Student: What is the target, and how does the starting design sit on it?

Tutor: It is a DUF3019 domain-containing protein from an unclassified Psychrosphaera, possibly just one domain of it. All structures and binding effects here come from computation rather than measurement.

Student: The target sequence is: MNRFALIVFLTCFVVNAYGVEKPNVLAISPEMCVTHIGKEHCQLEFNIKVEFQDVTDFCIVIDDPHFVDCFVQTDKLLKRYSLPLTESTYLQIKDKNDELLAAQLLSVAKIKAKKTRPRRNLGWVLF

The starting design, a 64-residue minibinder, is: QNYIYEIRLSDDTTITIEQLDDGRANFFYSRNGKPLLQMLVDDADDVDDYIEEMKEIVEEYFDQ

Structure prediction before any mutation:
Amino acid sequence: MNRFALIVFLTCFVVNAYGVEKPNVLAISPEMCVTHIGKEHCQLEFNIKVEFQDVTDFCIVIDDPHFVDCFVQTDKLLKRYSLPLTESTYLQIKDKNDELLAAQLLSVAKIKAKKTRPRRNLGWVLF
Amino acid sequence: QNYIYEIRLSDDTTITIEQLDDGRANFFYSRNGKPLLQMLVDDADDVDDYIEEMKEIVEEYFDQ
């Protein structure tokens, strides 16, 4: 009785090492959206590639703007999104228990609105 | 109907301009076929200015 229980315990220890699957690939392109100061948001249009070693249940999550897209039994994903960003935020890959598997920064760069550029009025420079 | 224009800056660098139906334009700066950054503008009147701004941002954030 006691020796059989020890064998079962060792088997369970191996299973515990399998508890969190991280993606092999998380790639986002483009990862930066540029807007002029004074715009309320930057509409980023990006492709995301997510790959796992084995099929996994996961969600793509962004807190602000609020965005959730979930997948079941998926090992390779290539998908396109368009989201309104007000500032840099993390795109997160989470499992069904809301545990973070991976994250990548989506960046917003805000540039000053330029006045009239003299070079635009120098048409001969464009020749 | 969206129109797409491509401008080659160098052997490895391209600008893609997506002209939207509402007059807006979406600029993508790509290196080796991979978009690095995107800029959506209200109109495409100042293409050369937008390209220069995108070059400056790439140089600041992606090049050292």

Which parts meet?

Tutor: The binder's fourth strand runs alongside a target strand, with binder Q38 making backbone hydrogen bonds to target M32 and V34. The binder's helix rests against target M32, V34, H36 and I111, and its acidic residues reach target K114 and R117.

Student: What happens with F to W at position 28 and D to E at position 49?

Tutor: This mutant is predicted to be neutral, so the start remains our working design. On the third strand, W28 rests on target P30 just as F28 does. In the helix, E49 gives up the salt bridge to target R117 and only grazes target K115. The larger side chains find no new partner.

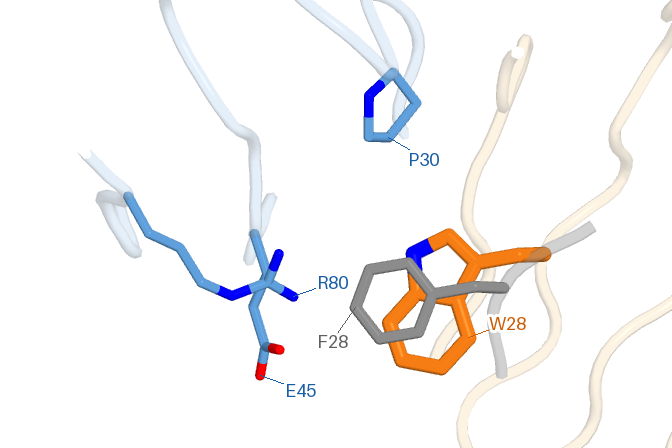
F to W at position 28 near target P30, E45 and R80, with the old side chain gray, the new one orange and target residues blue. These views use one predicted model apiece and draw its polar contacts as dashes; the text counts only contacts that most of the models share.

Student: And D to K at position 49 with E to L at position 53?

Tutor: The modelled interface deteriorates, and neither is kept. K49 has no lasting partner. L53 still touches target I111 but cannot make the glutamate's hydrogen bond to target H36 or salt bridge to target K114. Removing two acids and adding a base plausibly suits this positive stretch of the target poorly.

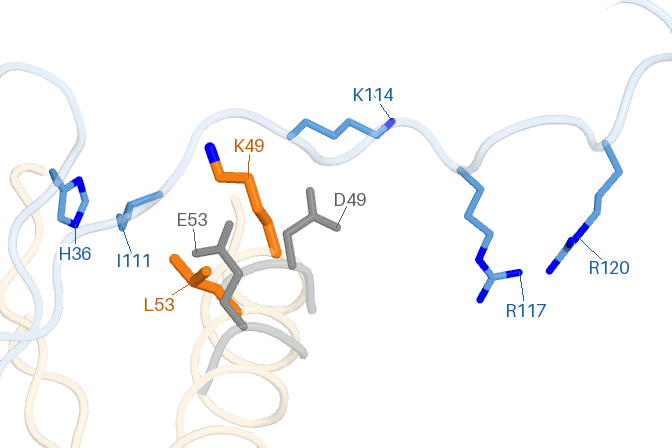
D to K at position 49 and E to L at position 53, with target H36, I111, K114 and R117.

Student: What about E to F at position 56, also in the helix?

Tutor: It is predicted to be neutral and is left out. Neither side chain holds a steady contact with the target, so the ring apparently has nothing to settle against.

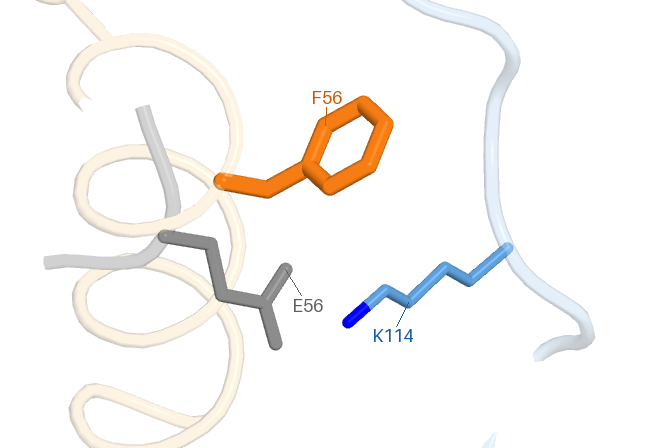
E to F at position 56, with target K114.

Student: What do P to T at position 35 and L to V at position 40 do?

Tutor: They are predicted to boost binding, and both enter the working design. On the fourth strand, T35 keeps proline's backbone hydrogen bond to target S29 and its contact with target P30. Where L40 only brushes the target, V40 forms a backbone hydrogen bond with target V34 and lies against target C42. Both new residues are beta-branched and favor strands, which may help the pairing, though their effects cannot be separated.

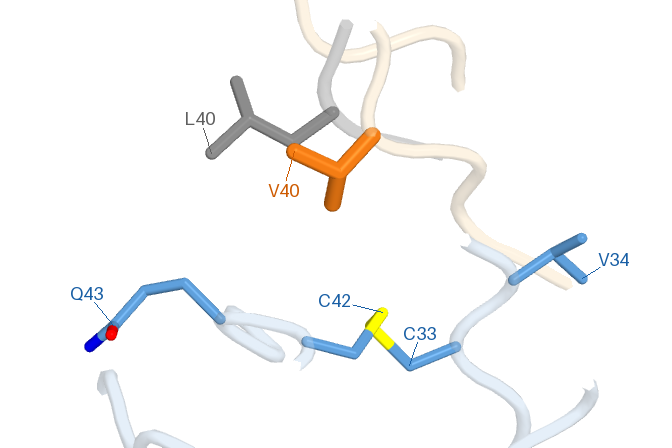
L to V at position 40, with target C33, V34, C42 and Q43.

Student: How does Q to E at position 38 fare?

Tutor: It comes out far behind in the prediction, with no reliable binding arrangement, and is dropped. Besides pairing strands, Q38 hydrogen-bonds through its side chain to the backbone of target Q43 and E45. Glutamate lacks the amide's hydrogen donor and would bring a negative charge near target E45, either of which could explain the loss.

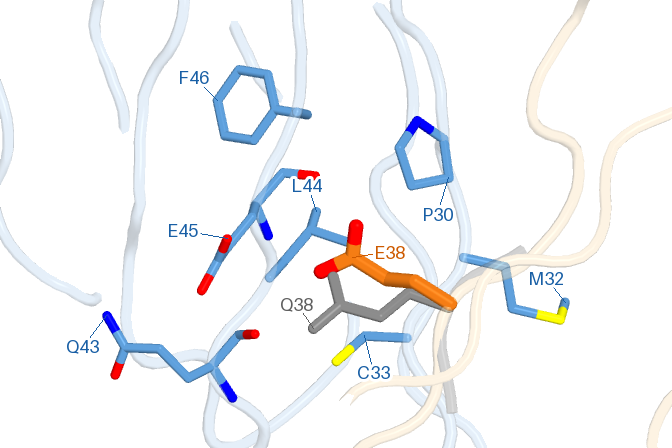
Q to E at position 38, laid onto the earlier design's pose, with target M32, Q43, L44 and E45.

Student: Suppose we take M to I at position 39 and E to D at position 53?

Tutor: That is predicted to diminish binding, so we keep neither. I39 lies on target V34 as methionine does, but the shorter D53 loses the salt bridge to target K114 and hardly reaches target I111. Reach may matter at 53, although isoleucine could share the blame.

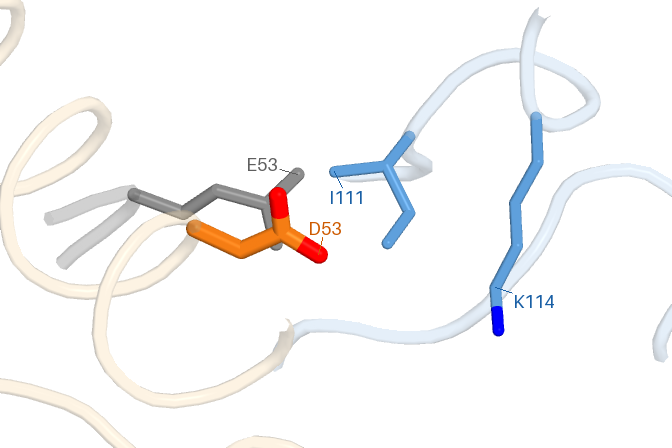
E to D at position 53, with target I111 and K114.

Student: What of R to Y at position 24 with D to K at position 46?

Tutor: The prediction is about level, and the working design stands. On the third strand, Y24 loses a faint contact with target Q43. In a loop, K46 gives up a salt bridge to target R119. Gains elsewhere, such as binder Y50 against target H36, may compensate.

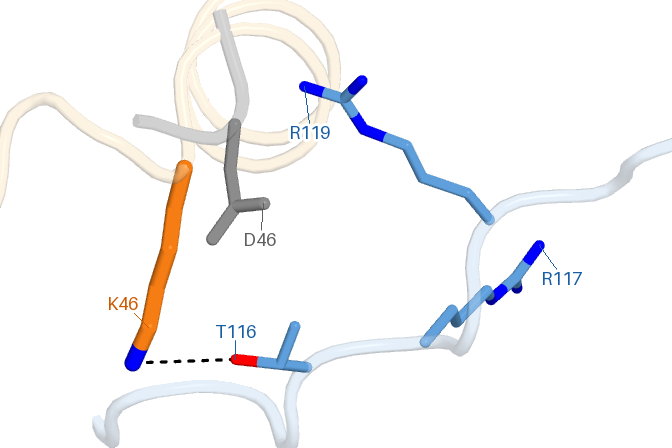
D to K at position 46, with target T116, R117 and R119.

Student: And R to L at position 24 with L to M at position 37?

Tutor: These are predicted to be neutral and are not retained. L24 has no stable target contact. Flexible M37 touches target V34 as well as the M32 that leucine covers, without evident benefit.

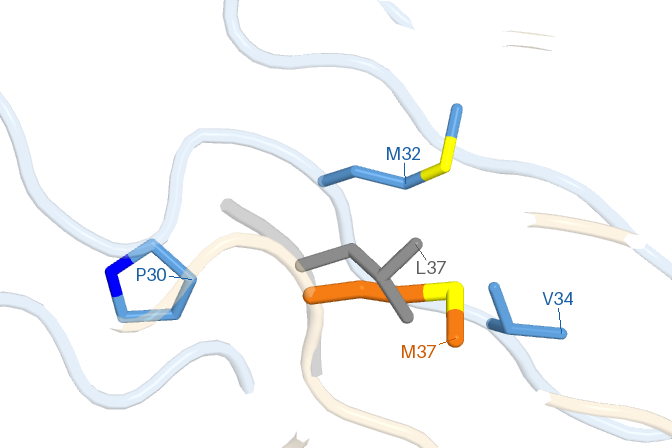
L to M at position 37, with target P30, M32 and V34.

Student: What does D to Q at position 49 do?

Tutor: The modelled interface improves, and Q49 is carried forward. Aspartate's salt bridges to target R117 and R119 give way to a hydrogen bond with the backbone of target K114 and packing against that residue. Binder E56 also gains a salt bridge to target K114. The longer, neutral amide may seat this loop better than charge pairing does.

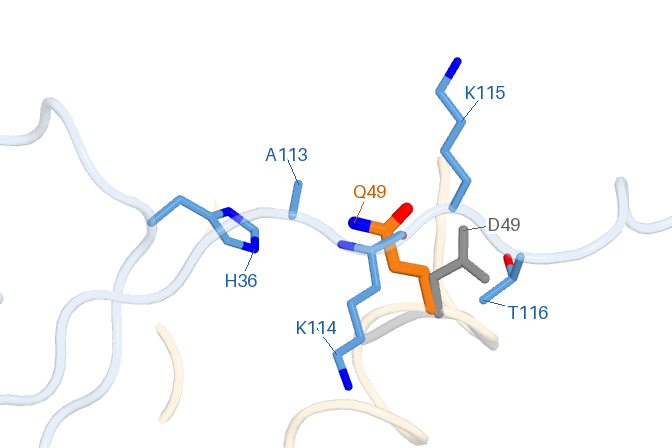
D to Q at position 49, the old binder laid onto the new pose, with target H36, K114 and K115.

Student: With Q49 in place, what about Q to E at position 38?

Tutor: It is predicted to be strongly deleterious again and is discarded. No trustworthy complex emerges, so the altered helix does not make up for losing the amide beside target Q43 and E45.

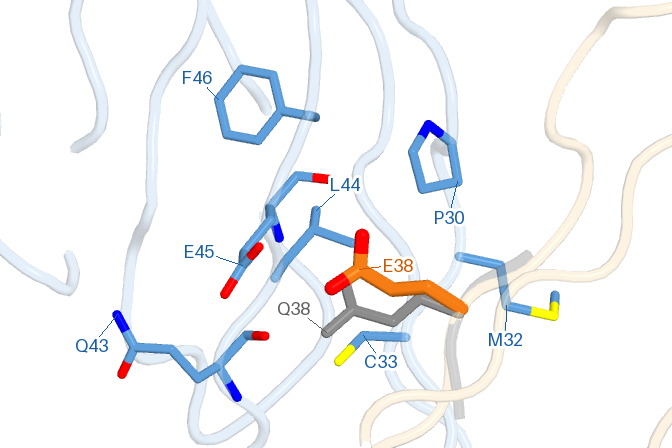
Q to E at position 38, laid onto the earlier design's pose, with target M32, Q43, L44 and E45.

Student: How about E to Q at position 53 and I to R at position 57?

Tutor: The modelled interface deteriorates sharply, so both are rejected. Q53 scarcely touches target I111, and the salt bridge from binder E56 to target K114 disappears. R57 still lies on target V34 and I111, but a charge against those hydrocarbon side chains is probably costly, especially with a nearby acid removed.

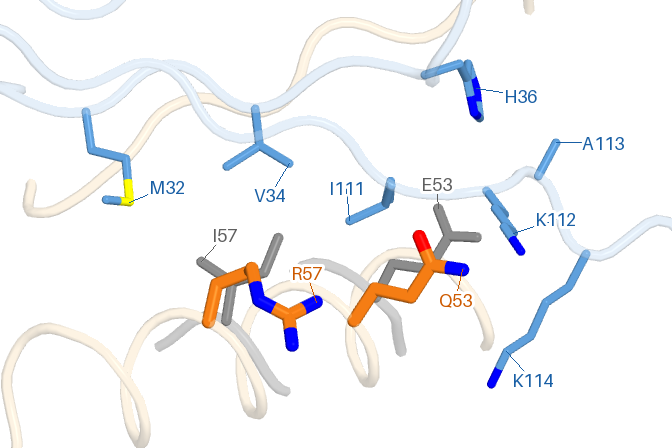
E to Q at position 53 and I to R at position 57, with target V34, H36, I111 and K114.

Student: And Q to H at position 38 with Q to E at position 49?

Tutor: This mutant falls far behind in the prediction and is set aside. H38 keeps glutamine's hydrogen bonds, yet binder V40 loses its backbone bond to target V34. E49 trades target K114 for a salt bridge to target R117. The ring may disturb the strand pairing, but either substitution could be responsible.

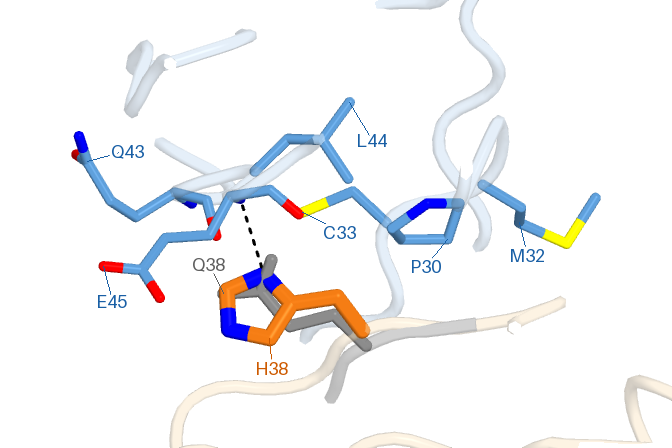
Q to H at position 38, with target M32, Q43, L44 and E45.

Student: What happens with D to N at position 42, in a loop?

Tutor: It is predicted to diminish binding, so D42 stays. The salt bridge to target K39 becomes a plain hydrogen bond, and a few hydrophobic contacts elsewhere vanish. Since the two side chains have similar shapes, the charge seems to count.

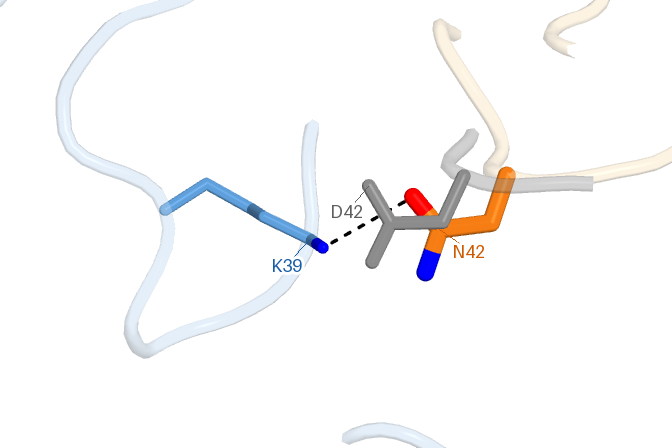
D to N at position 42, with target K39.

Student: What about L to K at position 20 and M to L at position 39?

Tutor: The pair comes out ahead in the prediction and joins the working design. On the second strand, L20 has no steady partner, whereas K20 just reaches the oppositely charged target E45. L39 preserves the contact with target V34. Charge attraction or a snugger fit could be at work, but neither is isolated.

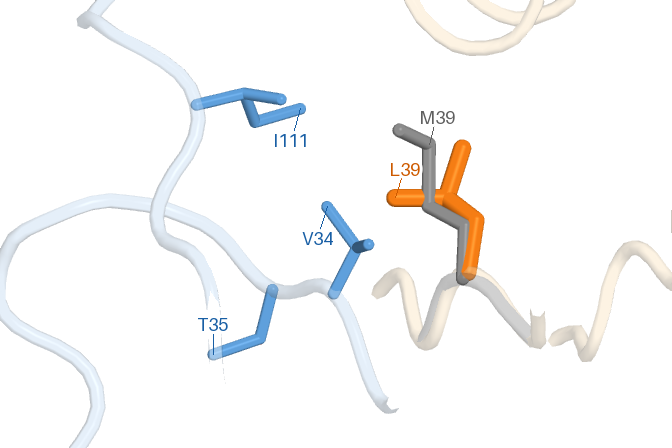
M to L at position 39, with target V34, T35 and I111.

Student: And I to V at position 57?

Tutor: That is predicted to be beneficial, and we keep it. In the working design I57 touches only target V34, while V57 meets target I111 too, and binder E53 regains its hydrogen bond to target H36. One carbon fewer perhaps lets the helix settle better.

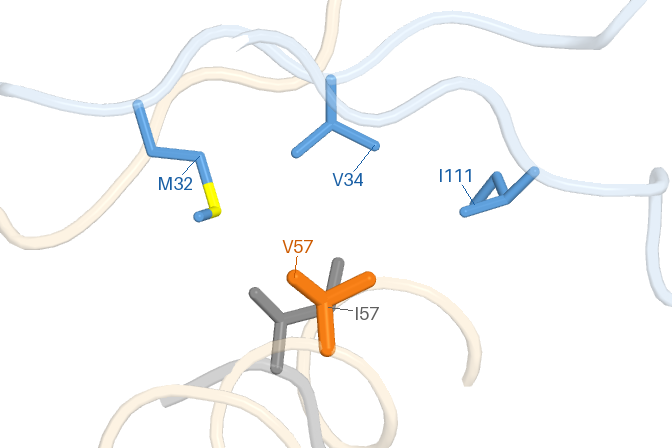
I to V at position 57, with target M32, V34 and I111.

Student: How do K to R at position 20 and Q to F at position 38 fare?

Tutor: They are predicted to diminish binding greatly and are not adopted. R20 preserves the salt bridge that K20 now makes with target E45. F38 keeps the strand pairing at its own position, but its ring cannot hydrogen-bond to the backbone of target Q43 and E45, and binder V40 loses its bond to target V34. That makes phenylalanine the likelier cause.

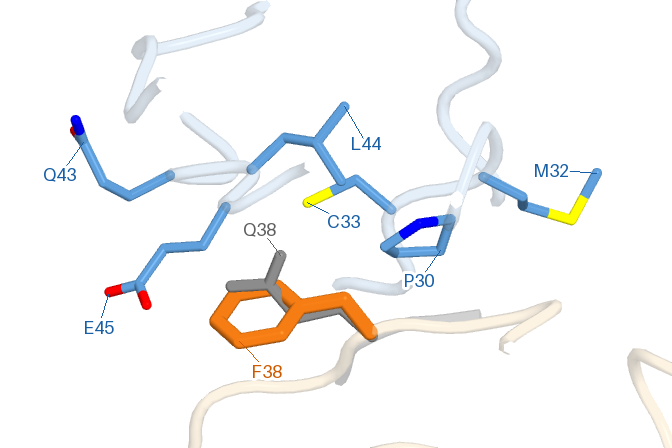
Q to F at position 38, with target M32, Q43, L44 and E45.

Student: What of E to R at position 18 with L to P at position 36?

Tutor: This mutant lands far behind in the prediction, without a dependable pose, and is dropped. Arginine would remove a like-charge pairing between binder E18 and target E45. L36 only skims target P30, E31 and M32, but proline lacks a backbone hydrogen donor and may distort the fourth strand. The two effects remain entangled.

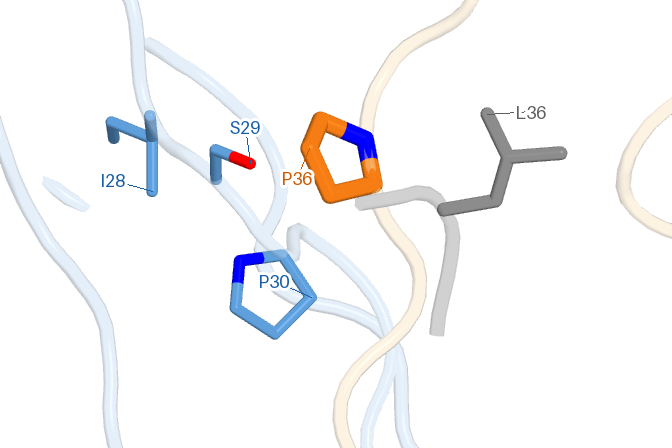
L to P at position 36, laid onto the earlier design's pose, with target I28, S29 and P30.

Student: And T to V at position 35 with L to W at position 37?

Tutor: The modelled interface deteriorates badly, and neither stays. V35 still meets target S29 and P30, and W37 still covers target M32 and V34, so the contacts do not explain it. Crowding by tryptophan is one possibility.

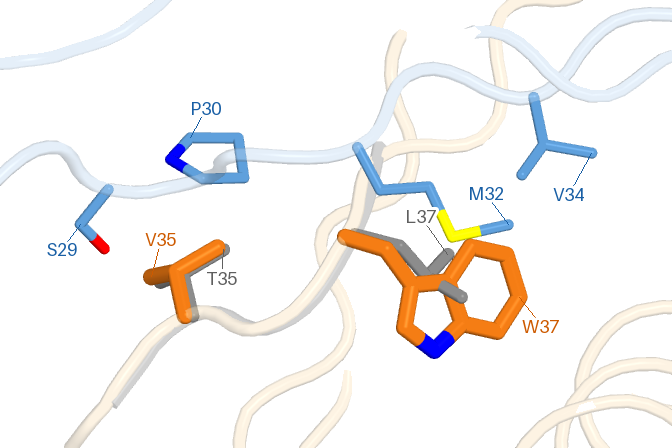
T to V at position 35 and L to W at position 37, with target S29, P30, M32 and V34.

Student: What about E to D at position 56 and F to M at position 62?

Tutor: They are predicted to be neutral, leaving the working design unchanged. D56 retains the salt bridge to target K114, and M62 takes over phenylalanine's contact with target M32. Both sites appear to tolerate similar chemistry.

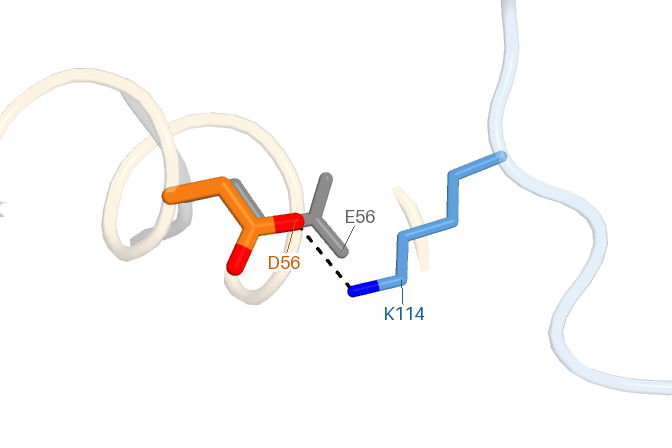
E to D at position 56, with target K114.

Student: Which design is best overall?

Tutor: The one carrying K20, T35, L39, V40, Q49 and V57. It comes out far ahead of the start in the prediction, with a confidently modelled interface.

Its sequence is: QNYIYEIRLSDDTTITIEQKDDGRANFFYSRNGKTLLQLVVDDADDVDQYIEEMKEVVEEYFDQ

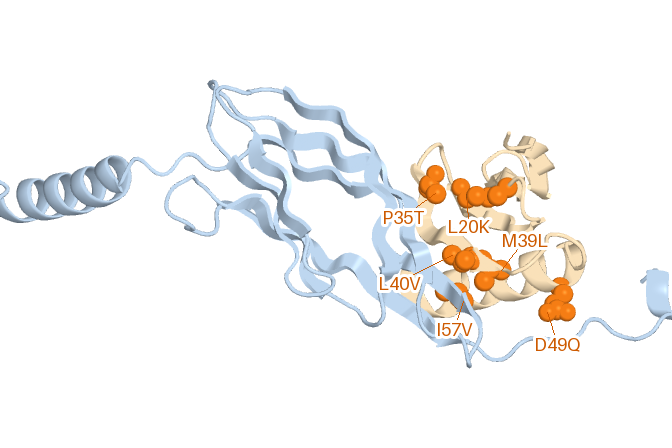
The final complex, target pale blue and binder pale orange, with side chains that differ from the start as orange spheres.

Student: So what does this target want from a binder?

Tutor: The predictions favor a strand that pairs with target M32 and V34 through binder positions 38 and 40. Glutamine at 38 also bonds to the backbone of target Q43 and E45, and every mutant replacing it does far worse. Modest hydrophobic side chains, binder L37, L39 and V57, suit the patch formed by target M32, V34 and I111.

Around that core, they favor binder D42 facing target K39, K20 near target E45, and Q49 and the long acid E53 beside target K114. They disfavor glutamate at 38 and loss of the charge at 42. Rings at 38, tryptophan at 37, proline at 36 and arginine at 57 also look best avoided, though that evidence comes only from paired substitutions.